Sequence variants of a minibinder against Helicobacter 5-formyltetrahydrofolate cyclo-ligase

The target is 5-formyltetrahydrofolate cyclo-ligase from Helicobacter: MLVFAMDKIQFRALCKRILNKNRGWDIRDHKIITHLKGALQGKRSVLLFCPLPHEPNIKPLILWARRHKIKVFVPIIRHNLLEPTPYRLPLSKKLYNIYEPSPSLAVAKLDLALVPVLGIDGSGRRIGFGKGYYDTFFSRRKSTELVFVARKILRTKSLLGVKHDIVSTRCIDARTPNTYKRSIDAKYFHNYLDFLSFDSDFERLS

The starting binder is: MSKKELNKLYKKALKEIEKENPEQLKGKDYHAISRVIKKDGKEYLQVFVGIEDKENYIIPAFPRDVELN

Folding the sequences together gives this model.
């Protein structure tokens, strides 16, 4: 047992810091897409996502899946709930700079879903950025294979999630220490935002 | 205490952690982390590192508690 542990605020802030550093992600997104193509083999219907700036840019994966006759759904937020919607072009821009397809009445049976995460806690529970839309939606959908995705998925041994947060045994990221290689030396990597994160300046501004 | 004073304490504590644990940190990806904690009615700036392991676990290590007045 650890004598001390990172709390949820510090862990989220670290995950955000690493994901918001925007160097080399194009190469890392390609590696992630390659692994994700493997996960999608043999699937008939899948939930993907329209990526936010901190998420892997999986738009090429969406196009690839459609060319391979996989039925692609993407989430929209309706009445504060996640609703899988068939991917169709053109996409409309919604509030908060989220690109969503036009609303649809279709209810999806999903073989697999890609679920963006910030990190994973000690019990394997998802630590997300938003309001738990994926956690709420998948709490009642046990037959869908879940794959947690981020450019870099950090883990902690601390139990930070809540009981109903979703768990997955399959996680895909770029699997490279980009933050380390972009620093001259790890011992000189002083993140001024680490210091400020205990007073939550980033979260108060956003 | 000002954010400038806190940053000075933070940098000093981090420098000491790095000086005292060079073999444990050599060649590793680690991240400096701090928080304010309360013990026995007093506040401390706790500075530590999070060390990445082979599965991207962040392992907290080498805490230093600096009293705040």
């Amino acid at each position: 047992m650890l004598v001390f542990a990172m709390d949820k605020i510090q862990f989220r802030a670290l995950c955000k810091r690493i994901l918001n550093k925007n160097r080399g992600w194009d190469i890392r997104d390609h590696k992630i897409i390659t692994h994700l193509k493997g996960a999608l083999q043999g699937k008939r219907s899948v939930l993907l996502f329209c990526p936010l700036p901190h998420e892997p840019n999986i738009k090429p994966l969406i196009l690839w899946a459609r060319r391979h006759k996989i039925k692609v759904f993407v989430p929209i937020i309706r009445h504060n709930l996640l609703e899988p919607t068939p991917y169709r072009l053109p996409l409309s821009k919604k509030l908060y700079n989220i690109y969503e397809p036009s609303p649809s009445l279709a209810v999806a049976k999903l073989d697999l879903a890609l679920v963006p995460v910030l990190g994973i806690d000690g019990s394997g529970r998802r630590i997300g950025f938003g309001k738990g839309y994926y956690d709420t939606f998948f709490s009642r959908r046990k037959s869908t294979e879940l794959v947690f995705v981020a450019r870099k998925i950090l883990r902690t041994k601390s139990l930070l999630g809540v009981k109903h947060d979703i768990v997955s045994t399959r996680c895909i990221d770029a699997r490279t220490p980009n933050t380390y290689k972009r620093s001259i030396d790890a011992k000189y990597f002083h993140n001024y935002l680490d210091f400020l994160s205990f007073d939550s300046d980033f979260e108060r501004l956003s | 205490m000002s954010k400038k004073e806190l940053n000075k304490l933070y940098k000093k504590a981090l420098k000491e952690i790095e000086k005292e644990n060079p073999e444990q940190l050599k060649g590793k990806d680690y991240h400096a982390i701090s928080r304010v904690i309360k013990k026995d009615g007093k506040e401390y700036l706790q500075v530590f590192v999070g060390i990445e392991d082979k599965e991207n676990y962040i392992i907290p290590a080498f805490p230093r508690d600096v009293e705040l007045n």

All structures and binding effects described here are computed predictions, and none has been measured.

1. The first mutant is R35→Y, on the binder's first strand, where the arginine hydrogen-bonds to the backbone of target A5 and lies against Q10. The mutant is predicted to bind far less tightly than the parent sequence. The model cannot place it on the target with confidence. A rigid ring probably cannot reproduce the reach and hydrogen bonding of arginine.

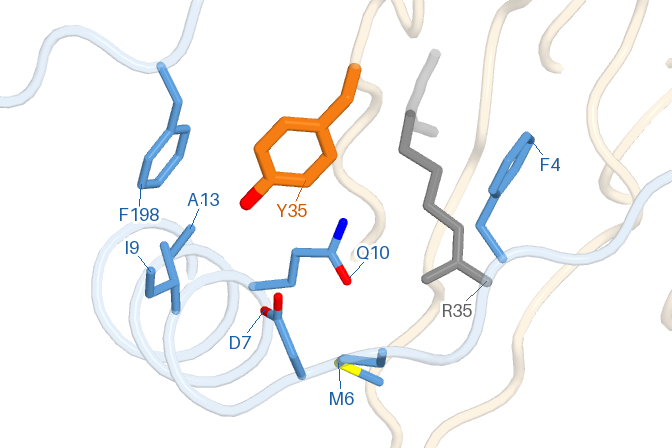
R35→Y near target M6, D7 and Q10, with the old side chain gray, the new one orange and target residues blue. In every panel, a dashed line is a polar contact in that particular model; the description keeps to bonds found in a majority of the models.

2. In D29→W/I33→Y/I58→E, loop residue D29 has no steady partner, I33 touches target M6 and Q10, and third-strand I58 sits against target M6, L14 and L154 while pairing with the R155 backbone. According to the structural model, these swaps greatly decrease binding. No reliable pose emerges. A charge in the hydrophobic site of I58 is the obvious suspect, though the three effects cannot be separated.

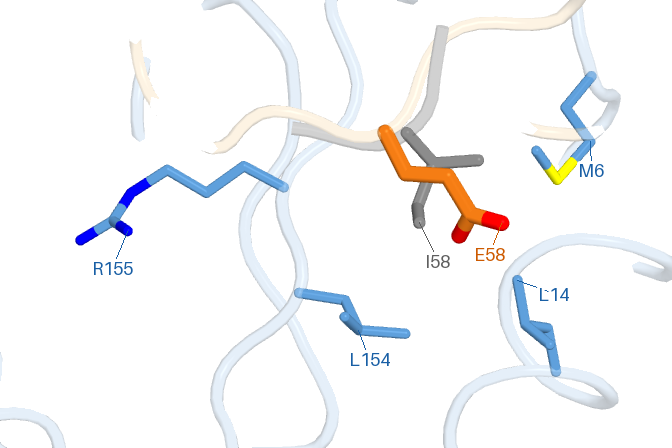
I58→E laid onto the parent pose, among target M6, L14, L154 and R155.

3. R35→W/E55→L/N56→D changes the arginine beside target A5 and Q10, a loop glutamate that grazes target R155, and third-strand N56. That asparagine touches target L154 and hydrogen-bonds to D173 and the backbones of I153 and R155. The predicted consequence is much worse binding, with no dependable placement. Position 35 again receives a ring, and D56 may repel target D173, so either could contribute.

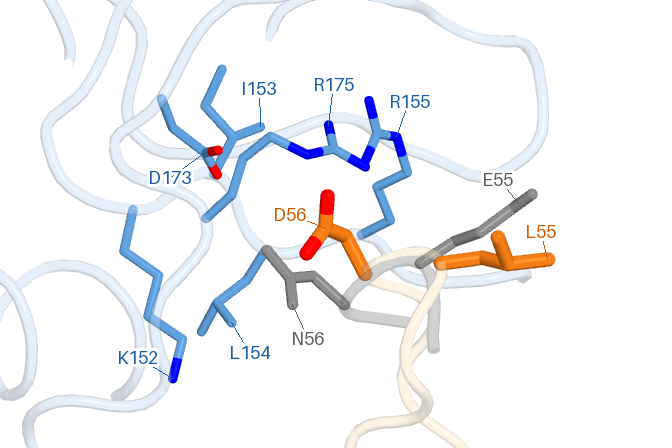
N56→D and E55→L laid onto the parent pose, near target I153, L154, R155 and D173.

4. P60→V replaces a third-strand proline resting on target F4. For binding, the swap is expected to make the mutant inferior to the parent sequence. The valine meets target M6 instead, and the binder shifts. Its I33 gains target A13 and L14, but H31 leaves L14 and F48 leaves F4. The proline may help seat the sheet against the target's N-terminal segment.

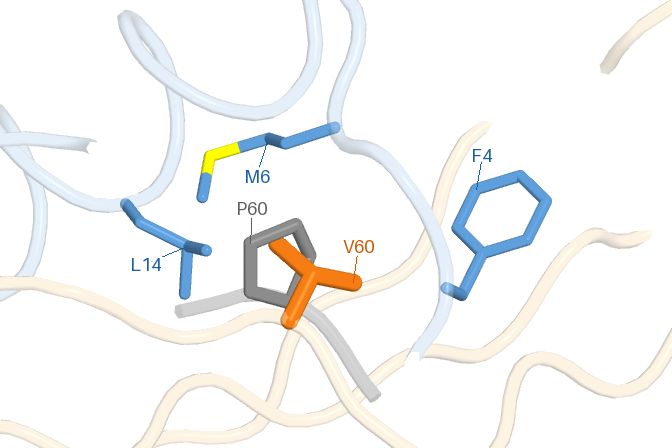
P60→V with target F4, M6 and L14, the parent laid onto the new pose.

5. L14→P falls in the binder's first helix, where the leucine makes no steady target contact. The change decreases predicted affinity. The proline makes no contact either, yet the pose moves and binder N56 loses its hydrogen bond to target D173. Proline lacks the amide hydrogen a helix needs, so the cost plausibly comes through the binder's own fold.

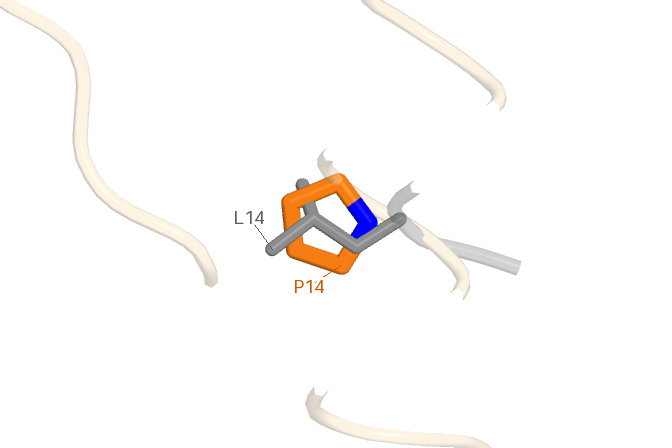
Binder L14→P, with no target residue close enough to draw.

6. N7→V/H31→W/S34→R combines a helix position free of steady target contacts with two on the first strand: H31 touches target L14 and I18, and the S34 backbone bonds to Q10. After these swaps, computed affinity is much lower. In a shifted pose, V7 reaches target F198, W31 adds Y192, and R34 adds S197 and L205, while binder N56 trades its bonds to target I153 and D173 for one to R175. The new contacts with the target's C-terminal region may draw the binder out of a better fit.

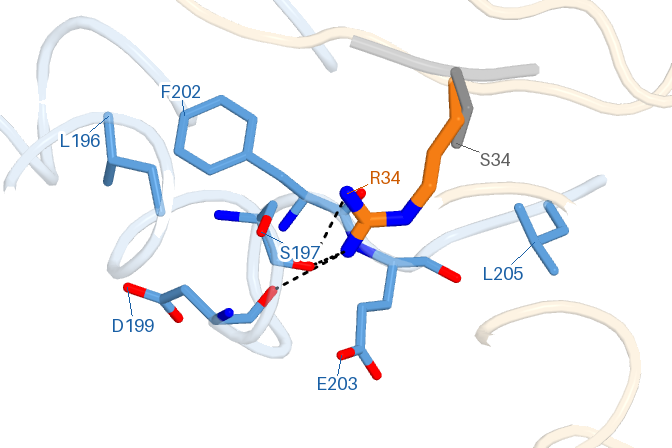
S34→R in the new pose, near target S197, F202 and L205.

7. E18→I alters another position in the binder's first helix with no lasting target contact. The modelled complex is less tight than that of the parent sequence. The isoleucine also stays off the target, but the binder moves, and its I33 takes over from H31 against target L14. These contacts do not clearly explain the loss.

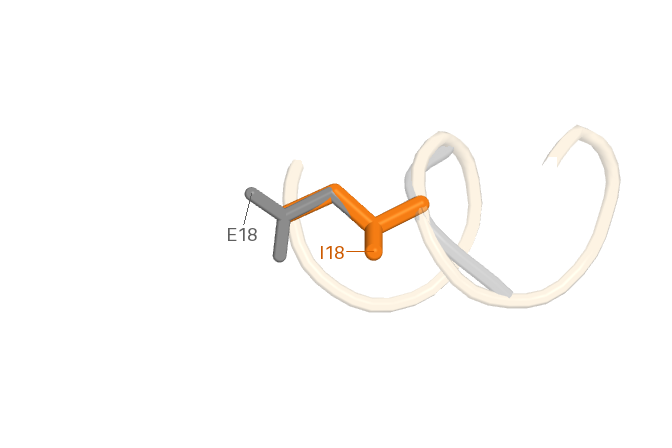
Binder E18→I, with no target residue within drawing range.

8. F48→K replaces a second-strand phenylalanine that lies against target F4. In the structural model, the swap sharply decreases binding, and no trustworthy pose remains. The likely reason is that lysine removes an aromatic contact and puts a charge on a nonpolar patch.

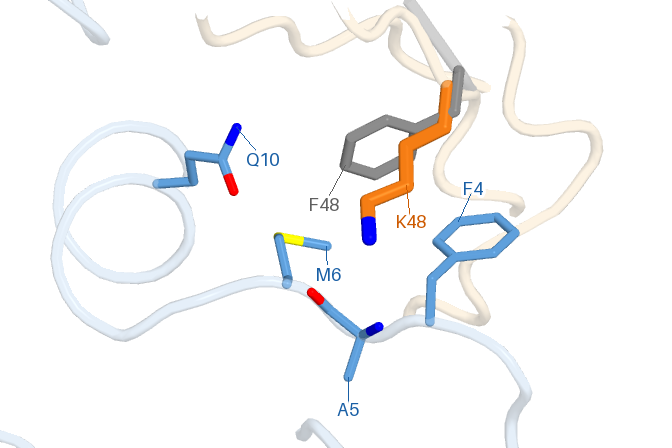
F48→K laid onto the parent pose, near target F4, M6 and Q10.

9. In D29→G/V36→A/N56→S, only N56 has steady target partners, namely I153, L154, R155 and D173. Here predicted binding worsens greatly. S56 keeps the backbone pairing with target R155 and bonds to R175, but loses the other three partners as the pose shifts. Serine may be too short for the site, although glycine in the loop and alanine in the first strand could also loosen the fold.

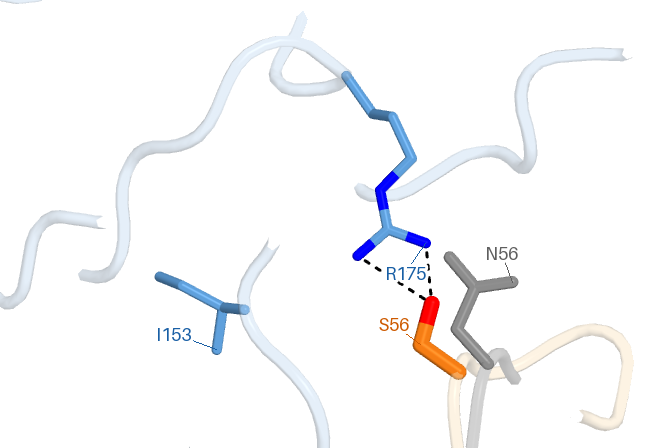
N56→S in the new pose, with target I153 and R175.

10. A32→K lengthens a first-strand residue that only brushes target R17. As a binder, this mutant is predicted to be far inferior to the parent sequence. Its placement is too uncertain to read contacts from. There may be little room at this position for a long, positively charged side chain.

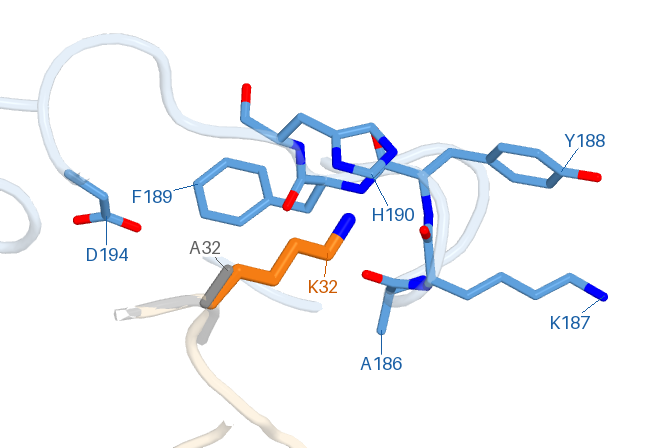
A32→K laid onto the parent pose, near target K187, F189, H190 and D194.

11. E18→I/A32→R/S34→W revisits the noncontacting helix glutamate, the alanine near target R17, and the serine whose backbone bonds to target Q10. Together the changes greatly decrease computed affinity, and the model settles on no convincing pose. As with mutants 6 and 10, bulk at 32 or 34 may be the trouble, but E18→I is also unfavorable alone.

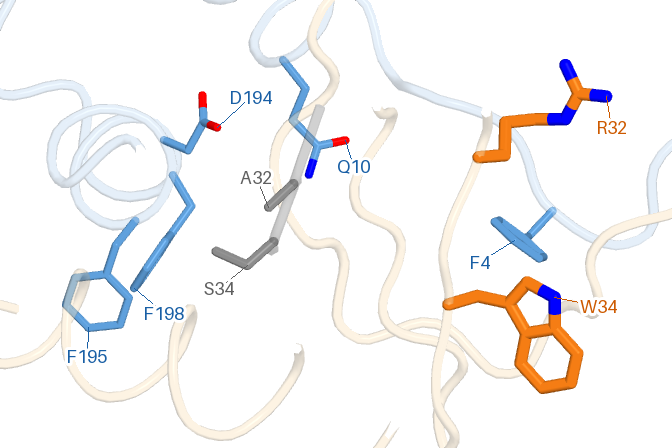
A32→R and S34→W laid onto the parent pose, near target Q10, D194, F195 and F198.

12. I33→S puts a small polar residue where the first strand touches target M6 and Q10. After this swap, predicted affinity is higher, and the mutant becomes the parent sequence. The binder resettles with S33 against target A13. Its Q46 now hydrogen-bonds to target Q10 and F48 gains Q10 and L14, while H31 lets go of L14. Removing the branched side chain seems to let the second strand approach the target helix.

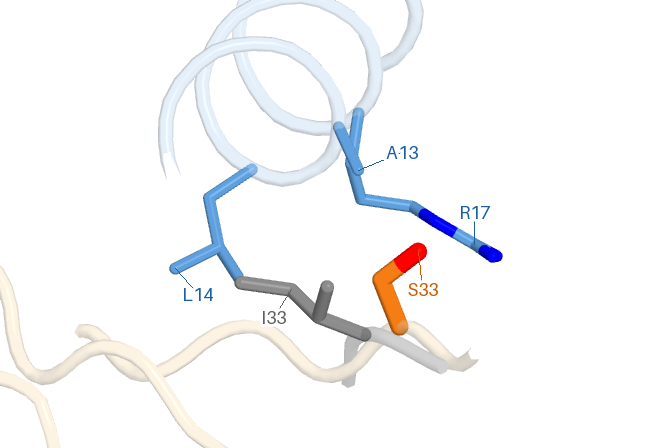
I33→S in the new pose, with target A13, L14 and R17.

13. V36→I, made with S33 in place, enlarges a first-strand residue that has no steady target contact. The computed consequence is improved binding, and the swap is carried forward. I36 stays off the target too, but binder F48 adds a contact with target A13. The effect is presumably indirect, perhaps through packing within the binder.

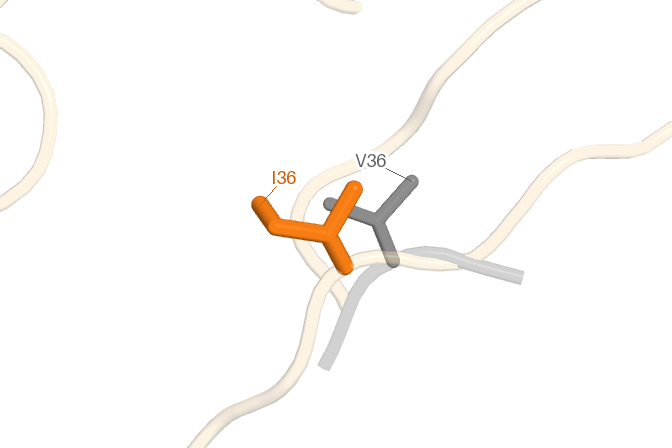
V36→I, with no target residue near enough to show.

14. R35→Q replaces an arginine that, in the current parent sequence, forms a salt bridge with target D7 and leans on Q10. The swap is expected to yield an inferior binder. Glutamine touches target I9 and Q10, but the salt bridge is gone. This suggests that a neutral polar side chain is no substitute for the charge and length of arginine.

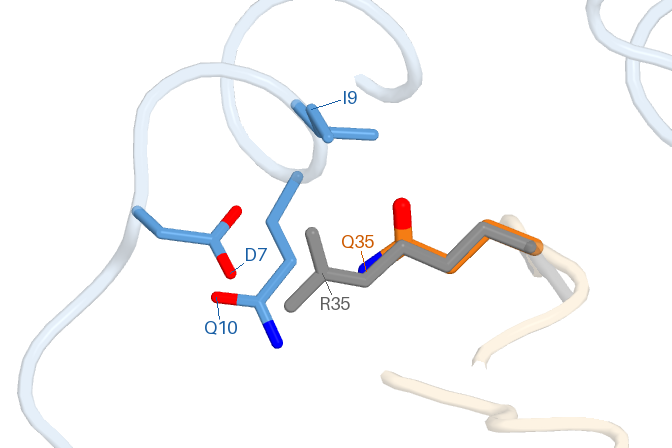
R35→Q in the new pose, with target D7, I9 and Q10.

15. Y57→E changes a third-strand tyrosine lying along target R155, T156 and K157. The change leaves predicted affinity about the same, and the parent sequence keeps its tyrosine. Glutamate makes a salt bridge with target K157, and binder I58 picks up target M6. The charge pair apparently offsets the lost packing on R155 and T156.

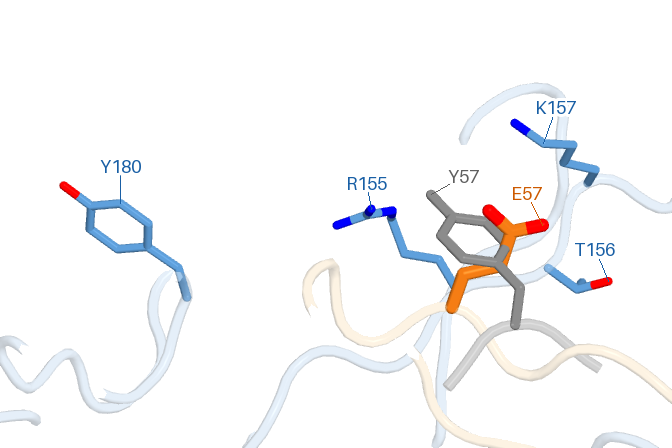
Y57→E beside target R155, T156, K157 and Y180.

16. R35→N/F48→V/N56→W involves all three strands. R35 engages target D7 and Q10, F48 covers Q10, A13 and L14, and N56 contacts target K152, L154, R155 and R175. After these swaps, modelled affinity is lower. N35 touches only target I9, V48 meets F4, Q10 and L14, and W56 keeps the R155 backbone pairing while lying against K152, D173 and R175. Losing the D7 salt bridge probably contributes, as in mutant 14, but the share of each swap is unknown.

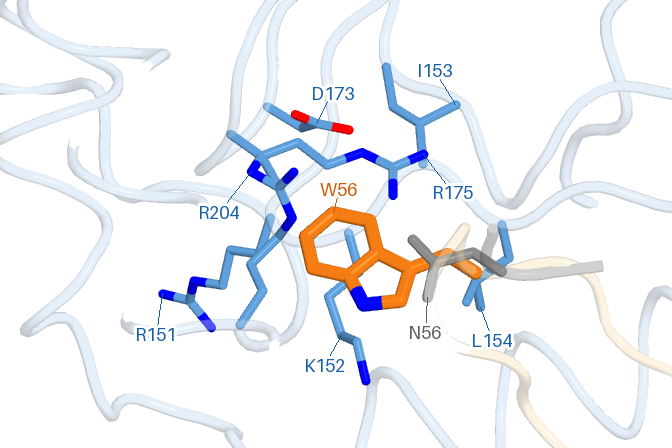
N56→W among target K152, L154, D173 and R175.

17. G50→V adds a side chain on the second strand, where glycine makes only glancing contact with target L14. The mutant is predicted to bind much less tightly than the parent sequence. Valine does reach L14, but the binder is displaced: H31, A32 and S33 lose target K21, R17 and A13 respectively, and new contacts form with target F189 and F4. The added bulk probably wedges the sheet away from the helix.

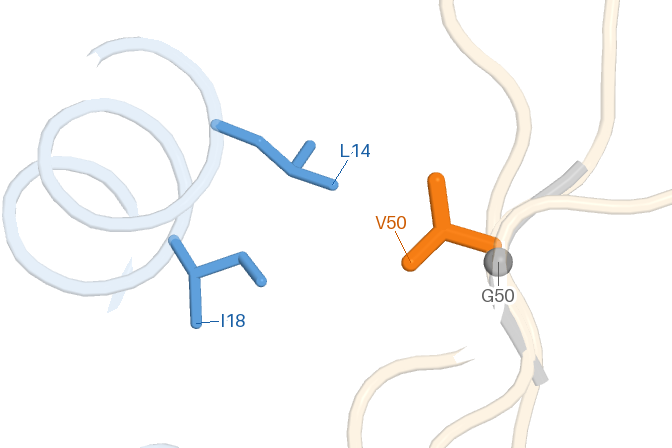
G50→V in the new pose, with target L14 and I18.

18. In S33→D/E52→L/P63→A, S33 rests on target A13, second-strand E52 forms a salt bridge with target K152, and third-strand P63 touches target F4. According to the model, the swaps increase binding, and all three are kept. D33 retains A13 and gains a salt bridge with target R17, L52 exchanges K152 for target I18 and L154, and A63 still touches F4. Binder I58 gains target M6, while N56 loses its bond to R175. Both the new charge pair and the hydrophobic packing are plausible causes, though neither is tested alone.

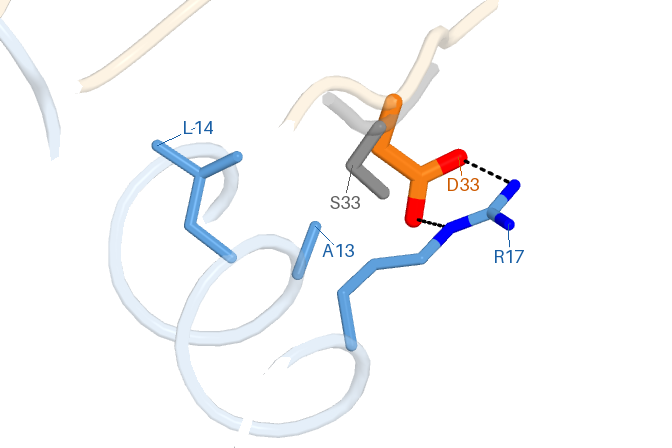
S33→D with target A13, L14 and R17.

The best design in the series carries I33→D/V36→I/E52→L/P63→A relative to the start. It is predicted to bind far better than the starting binder, and its interface is modelled with confidence.

Its sequence is: MSKKELNKLYKKALKEIEKENPEQLKGKDYHADSRIIKKDGKEYLQVFVGILDKENYIIPAFARDVELN

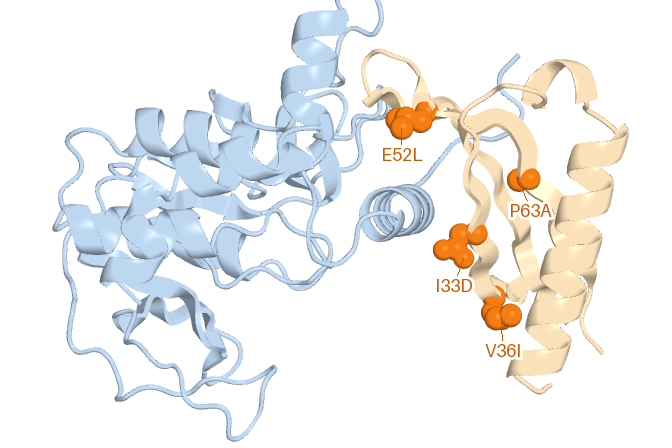
The whole final complex, with the target pale blue, the binder pale orange and side chains that differ from the start as orange spheres.

For this target, the predictions favor a sheet that lies close against the helix running from Q10 to K21 and pairs with the R155 backbone through binder N56 and I58. The center of the interface is best kept hydrophobic. Binder F48 covers target F4, Q10, A13 and L14, and I58 sits among M6, F11, L14, C15 and I18. Binder L52 spans target I18 and L154, while P60 lies on F4 and M6.

Around that center, the favored side chains are polar and matched to a partner: R35 to target D7, Q46 to Q10, and H31 to K21. Binder position 33 does well with a short residue, serine or an aspartate facing target R17. Position 57 accepts tyrosine or glutamate, and 36 prefers isoleucine to valine despite having no steady target contact.

The predictions argue against replacing binder R35 or P60, putting lysine at 32 or 48, or adding bulk at G50. Charge at 58 and large residues at 31 and 34 also look unfavorable, though they appear only in combined mutants. Even away from the interface, L14→P and E18→I in the binder's helix lower predicted binding, so the supporting fold deserves care as well.